Engineer: How can a small protein cover hydrophobic side chains, pair with exposed backbone and accommodate charges of both signs, all on one surface? That is the problem a PaaI family thioesterase from Sphingomonadales poses for this 66-residue minibinder.

Target: MSSEAPVQPQTAQPQTGQPKTGLDEIRLMIERGIKPPMMDLLDIDLNAAEEGRVVFTATPSRRVYNPLGIAHGGFAATMLDSACGLAAKSATRDLSDCVTLELKISYHAPLDESVGEVRAIGTVVSMGRRVAHTRAEILDAHDRLYASATSTLLLAARAPRSNPRSNQG

Starting binder: MSNLTDEDLNFLAKTFSGDLTTPKVEEVLARMAAGEIDEDDPEAEAAFDELEEEYHEIVEEFFRRQ

Predicted complex (target, then binder):
């Protein structure tokens, strides 16, 4: 376990090699500022990752509201799905892909801009040989629960590529 | 040391959010949740292998069209 002492530069040091685990790959995504298109569209940020646990953040706003002025359920679903999936990926020991097989969501309280920034926290419940079981929760700054999910993912070997283009030869 | 291209990282990010299942996988997951079988059961293995093969075909087709 590395030191928990805060470091002024947020401790995000450059990766000095090829990523070897899912967590390595997630950290590279954070370091490079790479966001999946859906996260970018909804202004959802991947804030933190450690083995078996990830945190996304977002602030609900009118762009994601339904006509009643609360966030559409799909906004919460997007955060929960991603938190579950990346939690599983963060616990892989190789560069396996995590393919979502199911996602079940419970909505506990409405989200609107009055709640401020929320965190979607994904955690691994169990990592098997073929499947991972995960859960996620959306919490506000006071740890109030707004939505939760469980998800099961297939751990798939990364598909082969037909033409690697990294070599100049 | 190899560098992942932006295209590679973008592709990987997309695959994390994919939902892909089959009726057989759904049945296996239900039986696993009921405690009737586990992931090492031959029916579970066959279902997961089938889905993984389908996933690989999707990924391979994507790269073939590049």
């Amino acid at each position: 376990m590395s030191s928990e002492a805060p470091v002024q530069p947020q401790t995000a040091q450059p990766q000095t090699g090829q990523p070897k685990t899912g967590l390595d790959e997630i950290r590279l995504m954070i370091e490079r500022g790479i966001k999946p298109p859906m996260m970018d569209l909804l202004d959802i940020d991947l804030n933190a990752a450690e083995e078996g646990r990830v945190v996304f953040t977002a602030t609900p706003s009118r762009r994601v509201y339904n006509p009643l002025g609360i966030a559409h359920g799909g906004f919460a679903a997007t955060m929960l799905d991603s938190a579950c999936g990346l939690a599983a990926k963060s616990a892989t020991r190789d560069l396996s892909d995590c393919v979502t097989l199911e996602l079940k969501i419970s909505y506990h309280a409405p989200l609107d801009e009055s709640v401020g920034e929320v965190r979607a926290i994904g955690t691994v419940v169990s990592m098997g040989r073929r499947v991972a079981h995960t859960r996620a929760e959306i919490l506000d700054a006071h740890d109030r629960l707004y939505a939760s999910a469980t998800s099961t993912l297939l751990l798939a070997a990364r598909a082969p590529r037909s033409n690697p283009r990294s070599n100049q030869g | 040391m190899s560098n992942l291209t932006d295209e590679d990282l973008n592709f990987l990010a997309k695959t994390f959010s994919g939902d892909l299942t089959t009726p057989k996988v759904e049945e296996v997951l239900a039986r696993m949740a009921a405690g009737e079988i586990d992931e090492d059961d031959p029916e579970a293995e066959a279902a997961f292998d089938e889905l993984e093969e389908e996933y690989h075909e999707i990924v391979e087709e994507f790269f073939r069209r590049q």

Analyst: Every contact and outcome here reflects a computed structure, with no experiment behind it. At the start, binder G18 and L20 form backbone hydrogen bonds with target T100. The binder's third helix covers target V99, V131 and L154, and its acidic residues meet target R129 and R130. Each trial is made from, and compared with, the best design so far.

Engineer: What does L9Y/L12D do in the first helix?

Analyst: The ranking hardly moves, so neither edit is kept. Neither leucine has a steady partner. The pose shifts, but Y9 remains unengaged and D12 only grazes target P36 and P37.

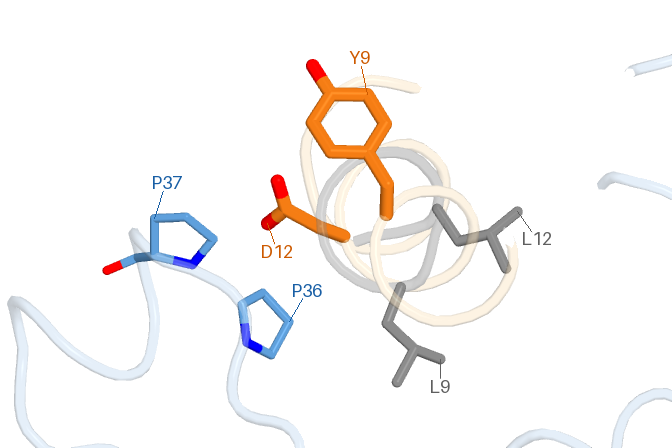
L9Y/L12D near target P36 and P37, with old side chains gray, new ones orange and target residues blue. In every panel, a dashed line is a polar contact in that particular model; the text goes by what most predictions agree on, which may be fewer bonds.

Engineer: And D8W/S17K?

Analyst: Predicted affinity stays about level. Position 8, in the first helix, finds no lasting contact either way. In the following loop, S17 brushes target D81, while K17, in a shifted pose, merely brushes target C98 and T100.

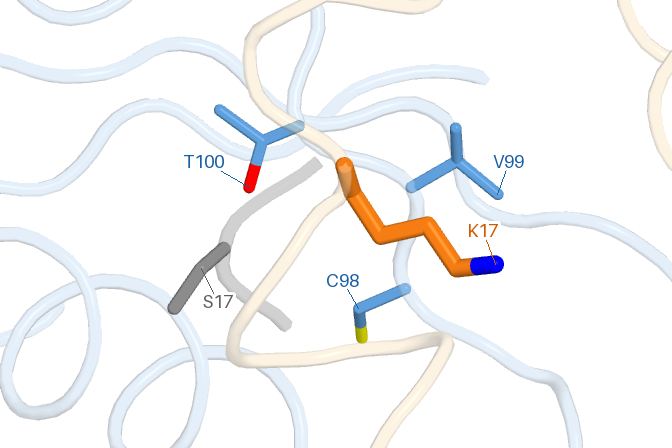
S17K beside target C98, V99 and T100.

Engineer: What about M1F/E7D, near the amino terminus?

Analyst: It ranks about the same. Neither position engages the target steadily, before or after.

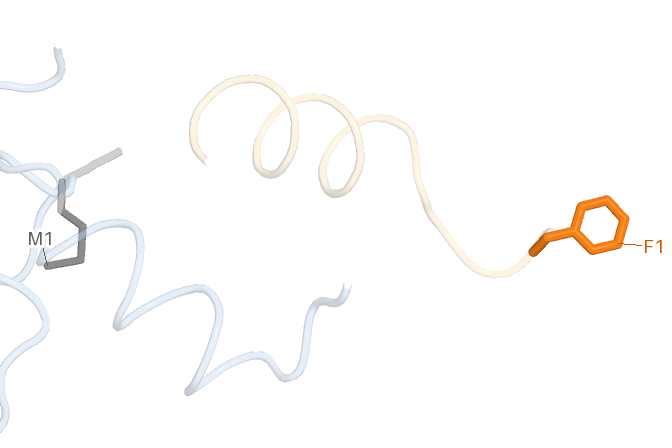
M1F, with no target residue close enough to draw.

Engineer: How does F48L/H56N fare in the third helix?

Analyst: Predicted affinity falls sharply. F48 lies against target R130, V131 and L154, while H56 touches target A159 and hydrogen-bonds to the backbone of target A157. The smaller replacements may leave gaps, but the variant has no reliable pose to inspect.

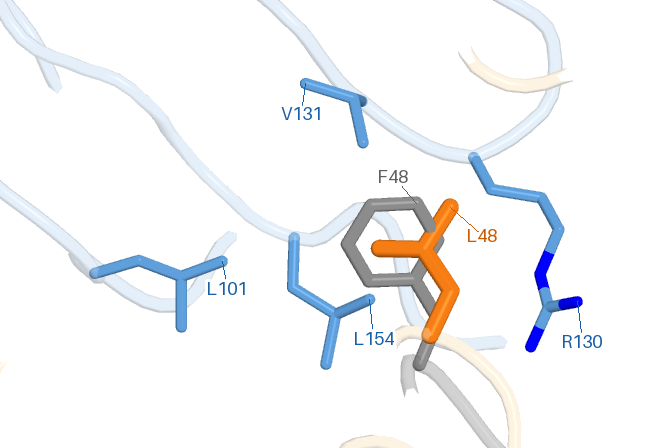
F48L with target L101, R130, V131 and L154.

Engineer: And H56Q/F63Y, in the same helix?

Analyst: By the score, it is roughly a tie. Glutamine preserves the hydrogen bond to target A157, and tyrosine rests on target R161 as phenylalanine does, so both seem adequate substitutes. Binder S17 gains a bond to the backbone of target C98, without evident benefit.

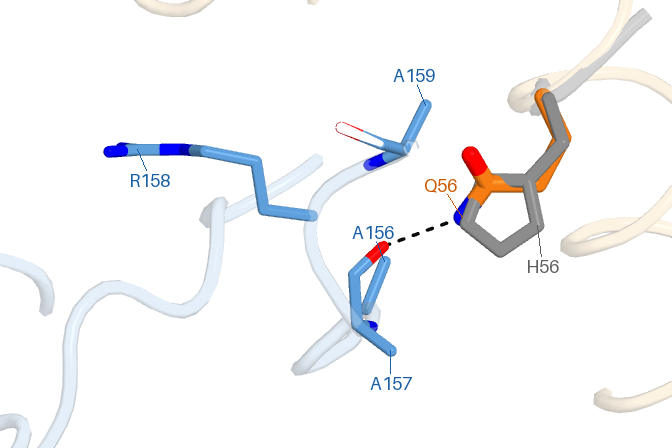
H56Q alongside target A156 through A159.

Engineer: What comes of L12F/L20F?

Analyst: The ranking is essentially unchanged. The pose shifts, bringing F12 against target R158 and binder L9 against target L28 and R32. However, loop residue 20 loses its packing against target V99 and its backbone bond to target T100. Gains and losses may cancel.

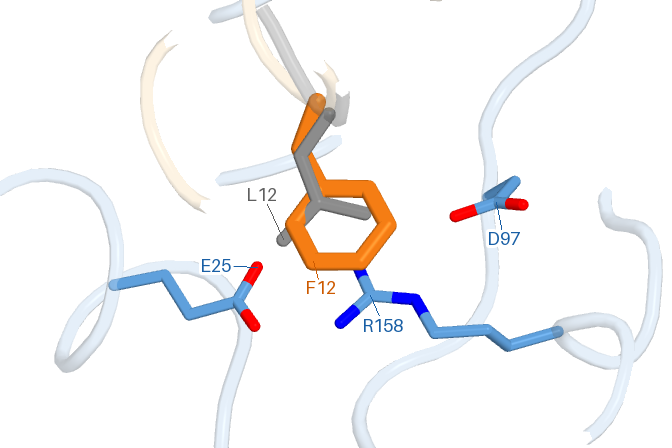
L12F near target E25, D97 and R158.

Engineer: What about the loop edits T21W/D40Q?

Analyst: The design ranks worse. D40 forms a salt bridge with target R129, which neutral glutamine cannot, and W21 loses threonine's faint touch on target L101. The missing charge pair is a plausible cause, though the edits are not separated.

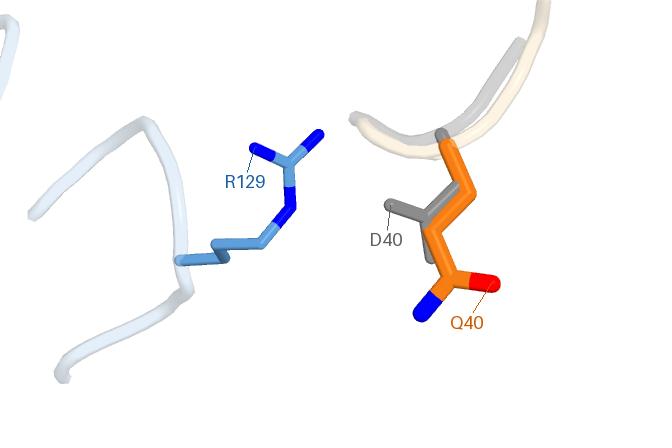
D40Q beside target R129.

Engineer: And E39Y/F63E?

Analyst: The modelled interface deteriorates badly. Loop residue E39 hydrogen-bonds to the backbone of target R129, R130 and V131, a job well suited to a carboxylate. Tyrosine only leans on target V131. The pose shifts, and E63 scarcely reaches target R161, where F63 packs.

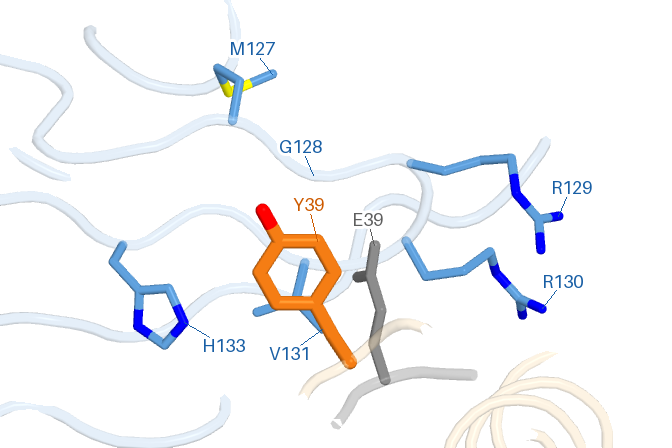
E39Y with target M127 through V131, and H133.

Engineer: How about L12A/Q66H?

Analyst: It scores much the same, so the starting binder is still the best design so far. A12 picks up a contact with target P36, while terminal residue 66 trades a glancing touch on target R165 for one on target N167.

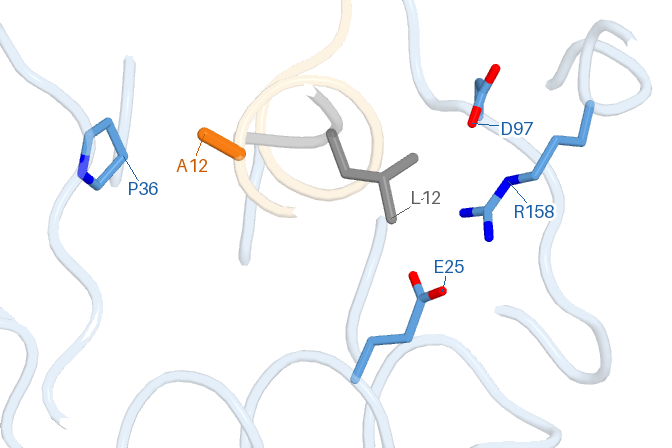
L12A near target E25, P36, D97 and R158.

Engineer: What does F11L/T15V do in the first helix?

Analyst: Predicted affinity rises greatly, and both edits are carried forward. Neither old residue has a steady contact. Now L11 sits against target L28 and M29, and V15 nestles among target E25, I26, M29 and L86. Valine replaces threonine's hydroxyl with a methyl, which probably suits this largely nonpolar patch, though the credit belongs to the pair. Binder L4 also gains target I34 and P37, and binder D8 forms a salt bridge with target R32.

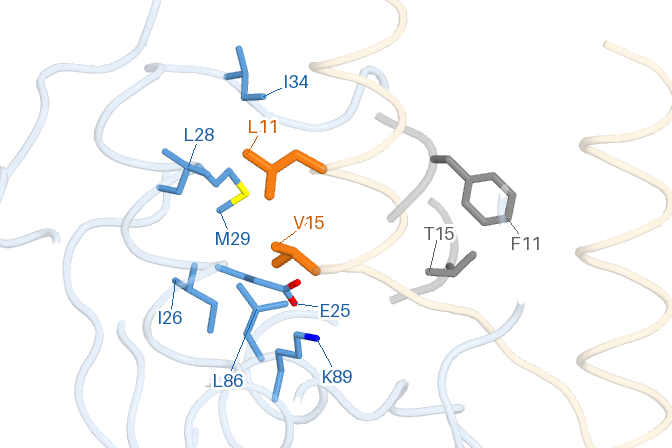
F11L/T15V among target E25, I26, L28, M29 and L86.

Engineer: From there, what about L12F/V15S?

Analyst: It is far inferior by the score. In the best design so far, L12 contacts target M29, I34, K35 and P36, whereas F12 lies against target E25 and R158. Small, polar S15 leaves valine's patch and only skims target C98 through T100. Binder L4 loses its contacts too, suggesting that the first helix is displaced.

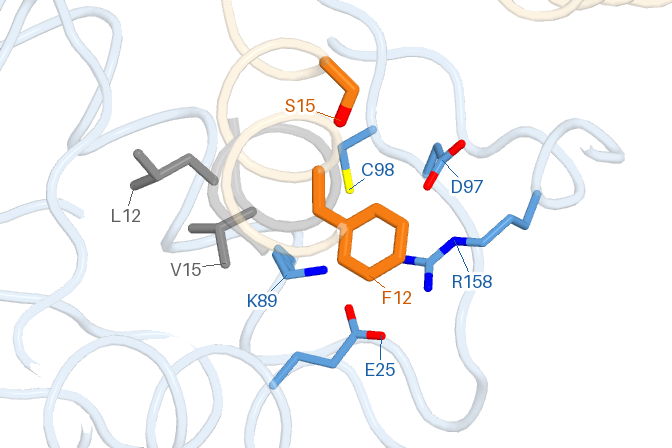
L12F/V15S with target E25, K89, D97, C98 and R158.

Engineer: And L51F/E52D, in the third helix?

Analyst: That ranks far worse. L51 packs against target L154, while E52 pairs with target R130 and bonds to the backbone of target A157. Phenylalanine may be too bulky or aspartate too short, but no dependable pose emerges to settle it.

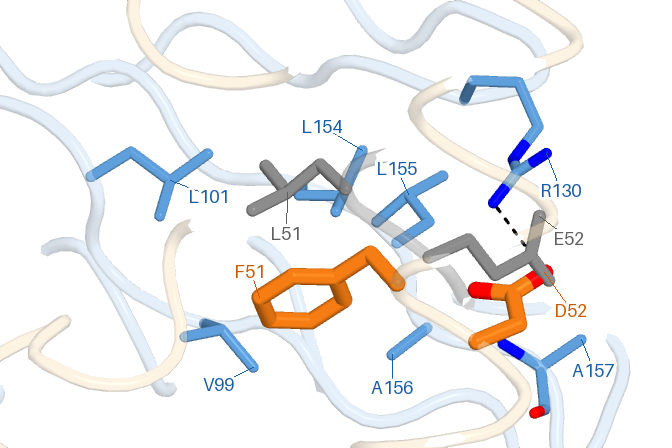
L51F/E52D near target R130, L154, A156 and A157.

Engineer: What happens with Y55G/Q66N?

Analyst: Predicted affinity falls steeply, and the binder's placement becomes uncertain. Y55 hydrogen-bonds to target D97 and covers target V99, whereas Q66 has no steady partner. Glycine removes that side chain and tends to destabilize helices, making it the likelier cause.

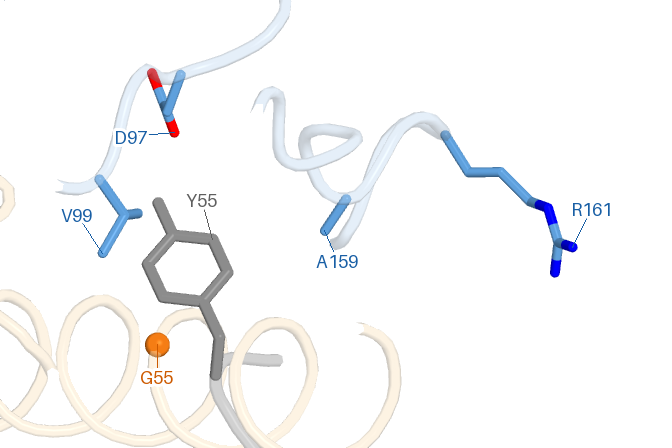
Y55G with target D97, V99, A159 and R161.

Engineer: How does L11F/T21S compare?

Analyst: The modelled interface deteriorates. F11 keeps leucine's contacts with target L28 and M29 and adds target I34, while S21, like threonine, touches target L101. However, binder E7 and D8 lose their salt bridges to target R32, perhaps because the larger ring nudges the helix.

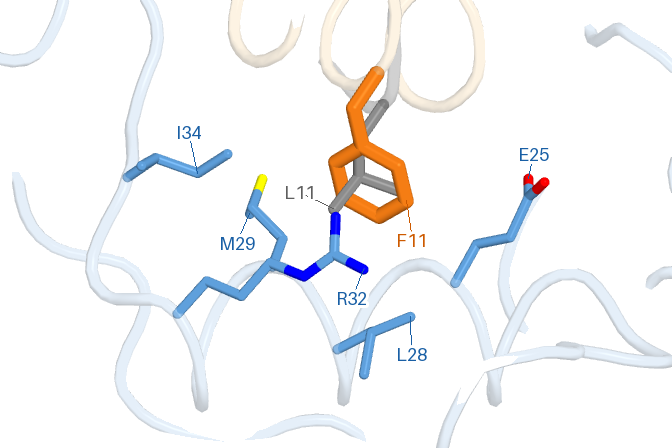
L11F among target E25, L28, M29, R32 and I34.

Engineer: And D19H/F63Y?

Analyst: It ranks better and becomes the best design so far. Loop residue D19 puts a negative charge beside target D81. Histidine replaces that repulsion with a hydrogen bond and still touches target T100. Nearby, binder S17 gains a hydrogen bond to target T100 and binder G18 a backbone bond to target C98, although binder D8 loses its salt bridge. Y63 simply keeps the contact with target R161. F63Y also appears in an earlier tie, so D19H probably matters more, but it is never tested alone.

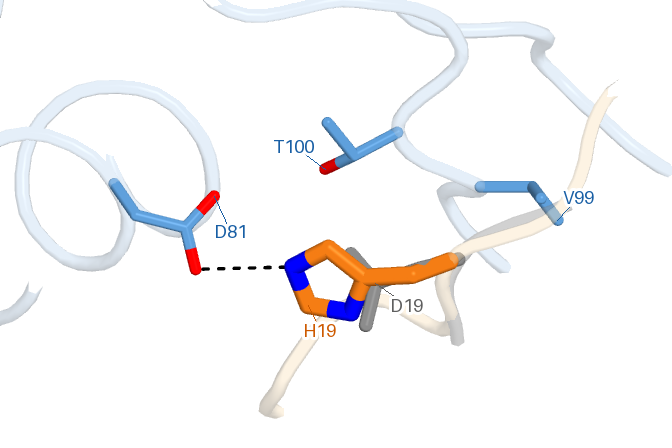
D19H beside target D81, V99 and T100.

Engineer: What does S17P/Y63E give?

Analyst: Predicted affinity holds about steady, and the edits are not kept. Proline exchanges serine's hydrogen bond to target T100 for packing against target G85 and L153. E63 stays against target R161 and adds a salt bridge. These may be comparable ways to occupy the same sites.

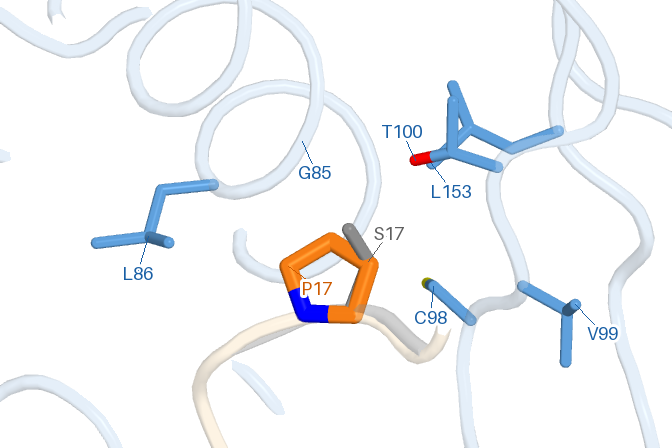
S17P among target G85, L86, C98, T100 and L153.

Engineer: And S2R/Q66H, at the binder's two ends?

Analyst: The score shows no real difference, so neither is adopted. Unlike serine, R2 reaches the target, hydrogen-bonding with its G33 and D40. H66 loses a faint touch on target R161. Elsewhere, binder E60 gains target P160, but binder Y55 loses its hydrogen bond to target D97.

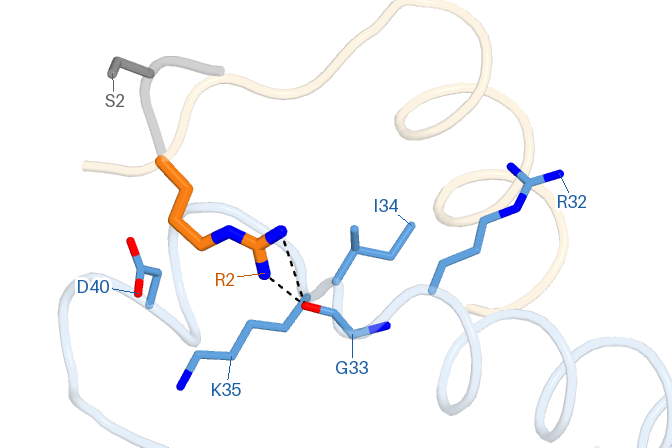
S2R near target R32 through K35, and target D40.

Engineer: Which design comes out best overall?

Analyst: The one carrying F11L/T15V/D19H/F63Y. It is far superior to the start by the score, and its interface is confidently predicted.

Final binder: MSNLTDEDLNLLAKVFSGHLTTPKVEEVLARMAAGEIDEDDPEAEAAFDELEEEYHEIVEEFYRRQ

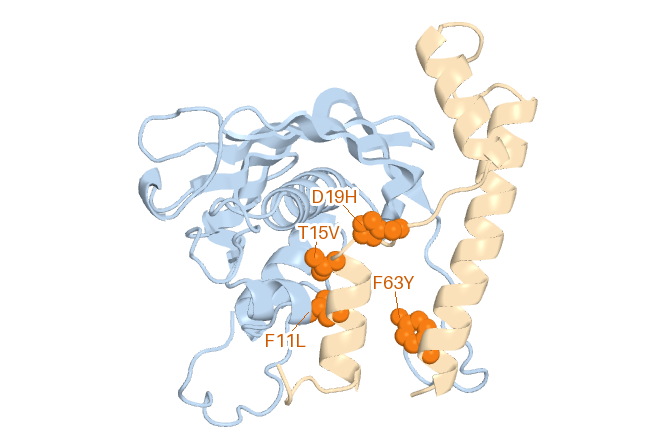
The final complex, with the target pale blue, the binder pale orange and side chains that differ from the start as orange spheres.

Engineer: So what does this target want from a binder?

Analyst: The predictions favor aliphatic side chains at binder positions 11, 12 and 15, covering the patch around target M29. They favor a loop whose backbone pairs with target C98 and T100, with a hydrogen-bonding residue such as histidine at binder position 19 facing target D81. Acidic binder residues 39, 40, 45, 49 and 52 suit the region around target R129 and R130. Binder F48, L51 and Y55 cover the target's strands, and histidine or glutamine at binder position 56 can bond to target backbone. Binder positions 17 and 63 and the termini appear more tolerant.

Because the edits come in pairs, individual preferences are inferences. Still, the predictions argue against an acid at binder position 19, a ring at 11 or a polar residue at 15. They also discourage removing the carboxylates at 39 and 40, or resizing the closely fitted side chains at 48, 51, 52 and 55.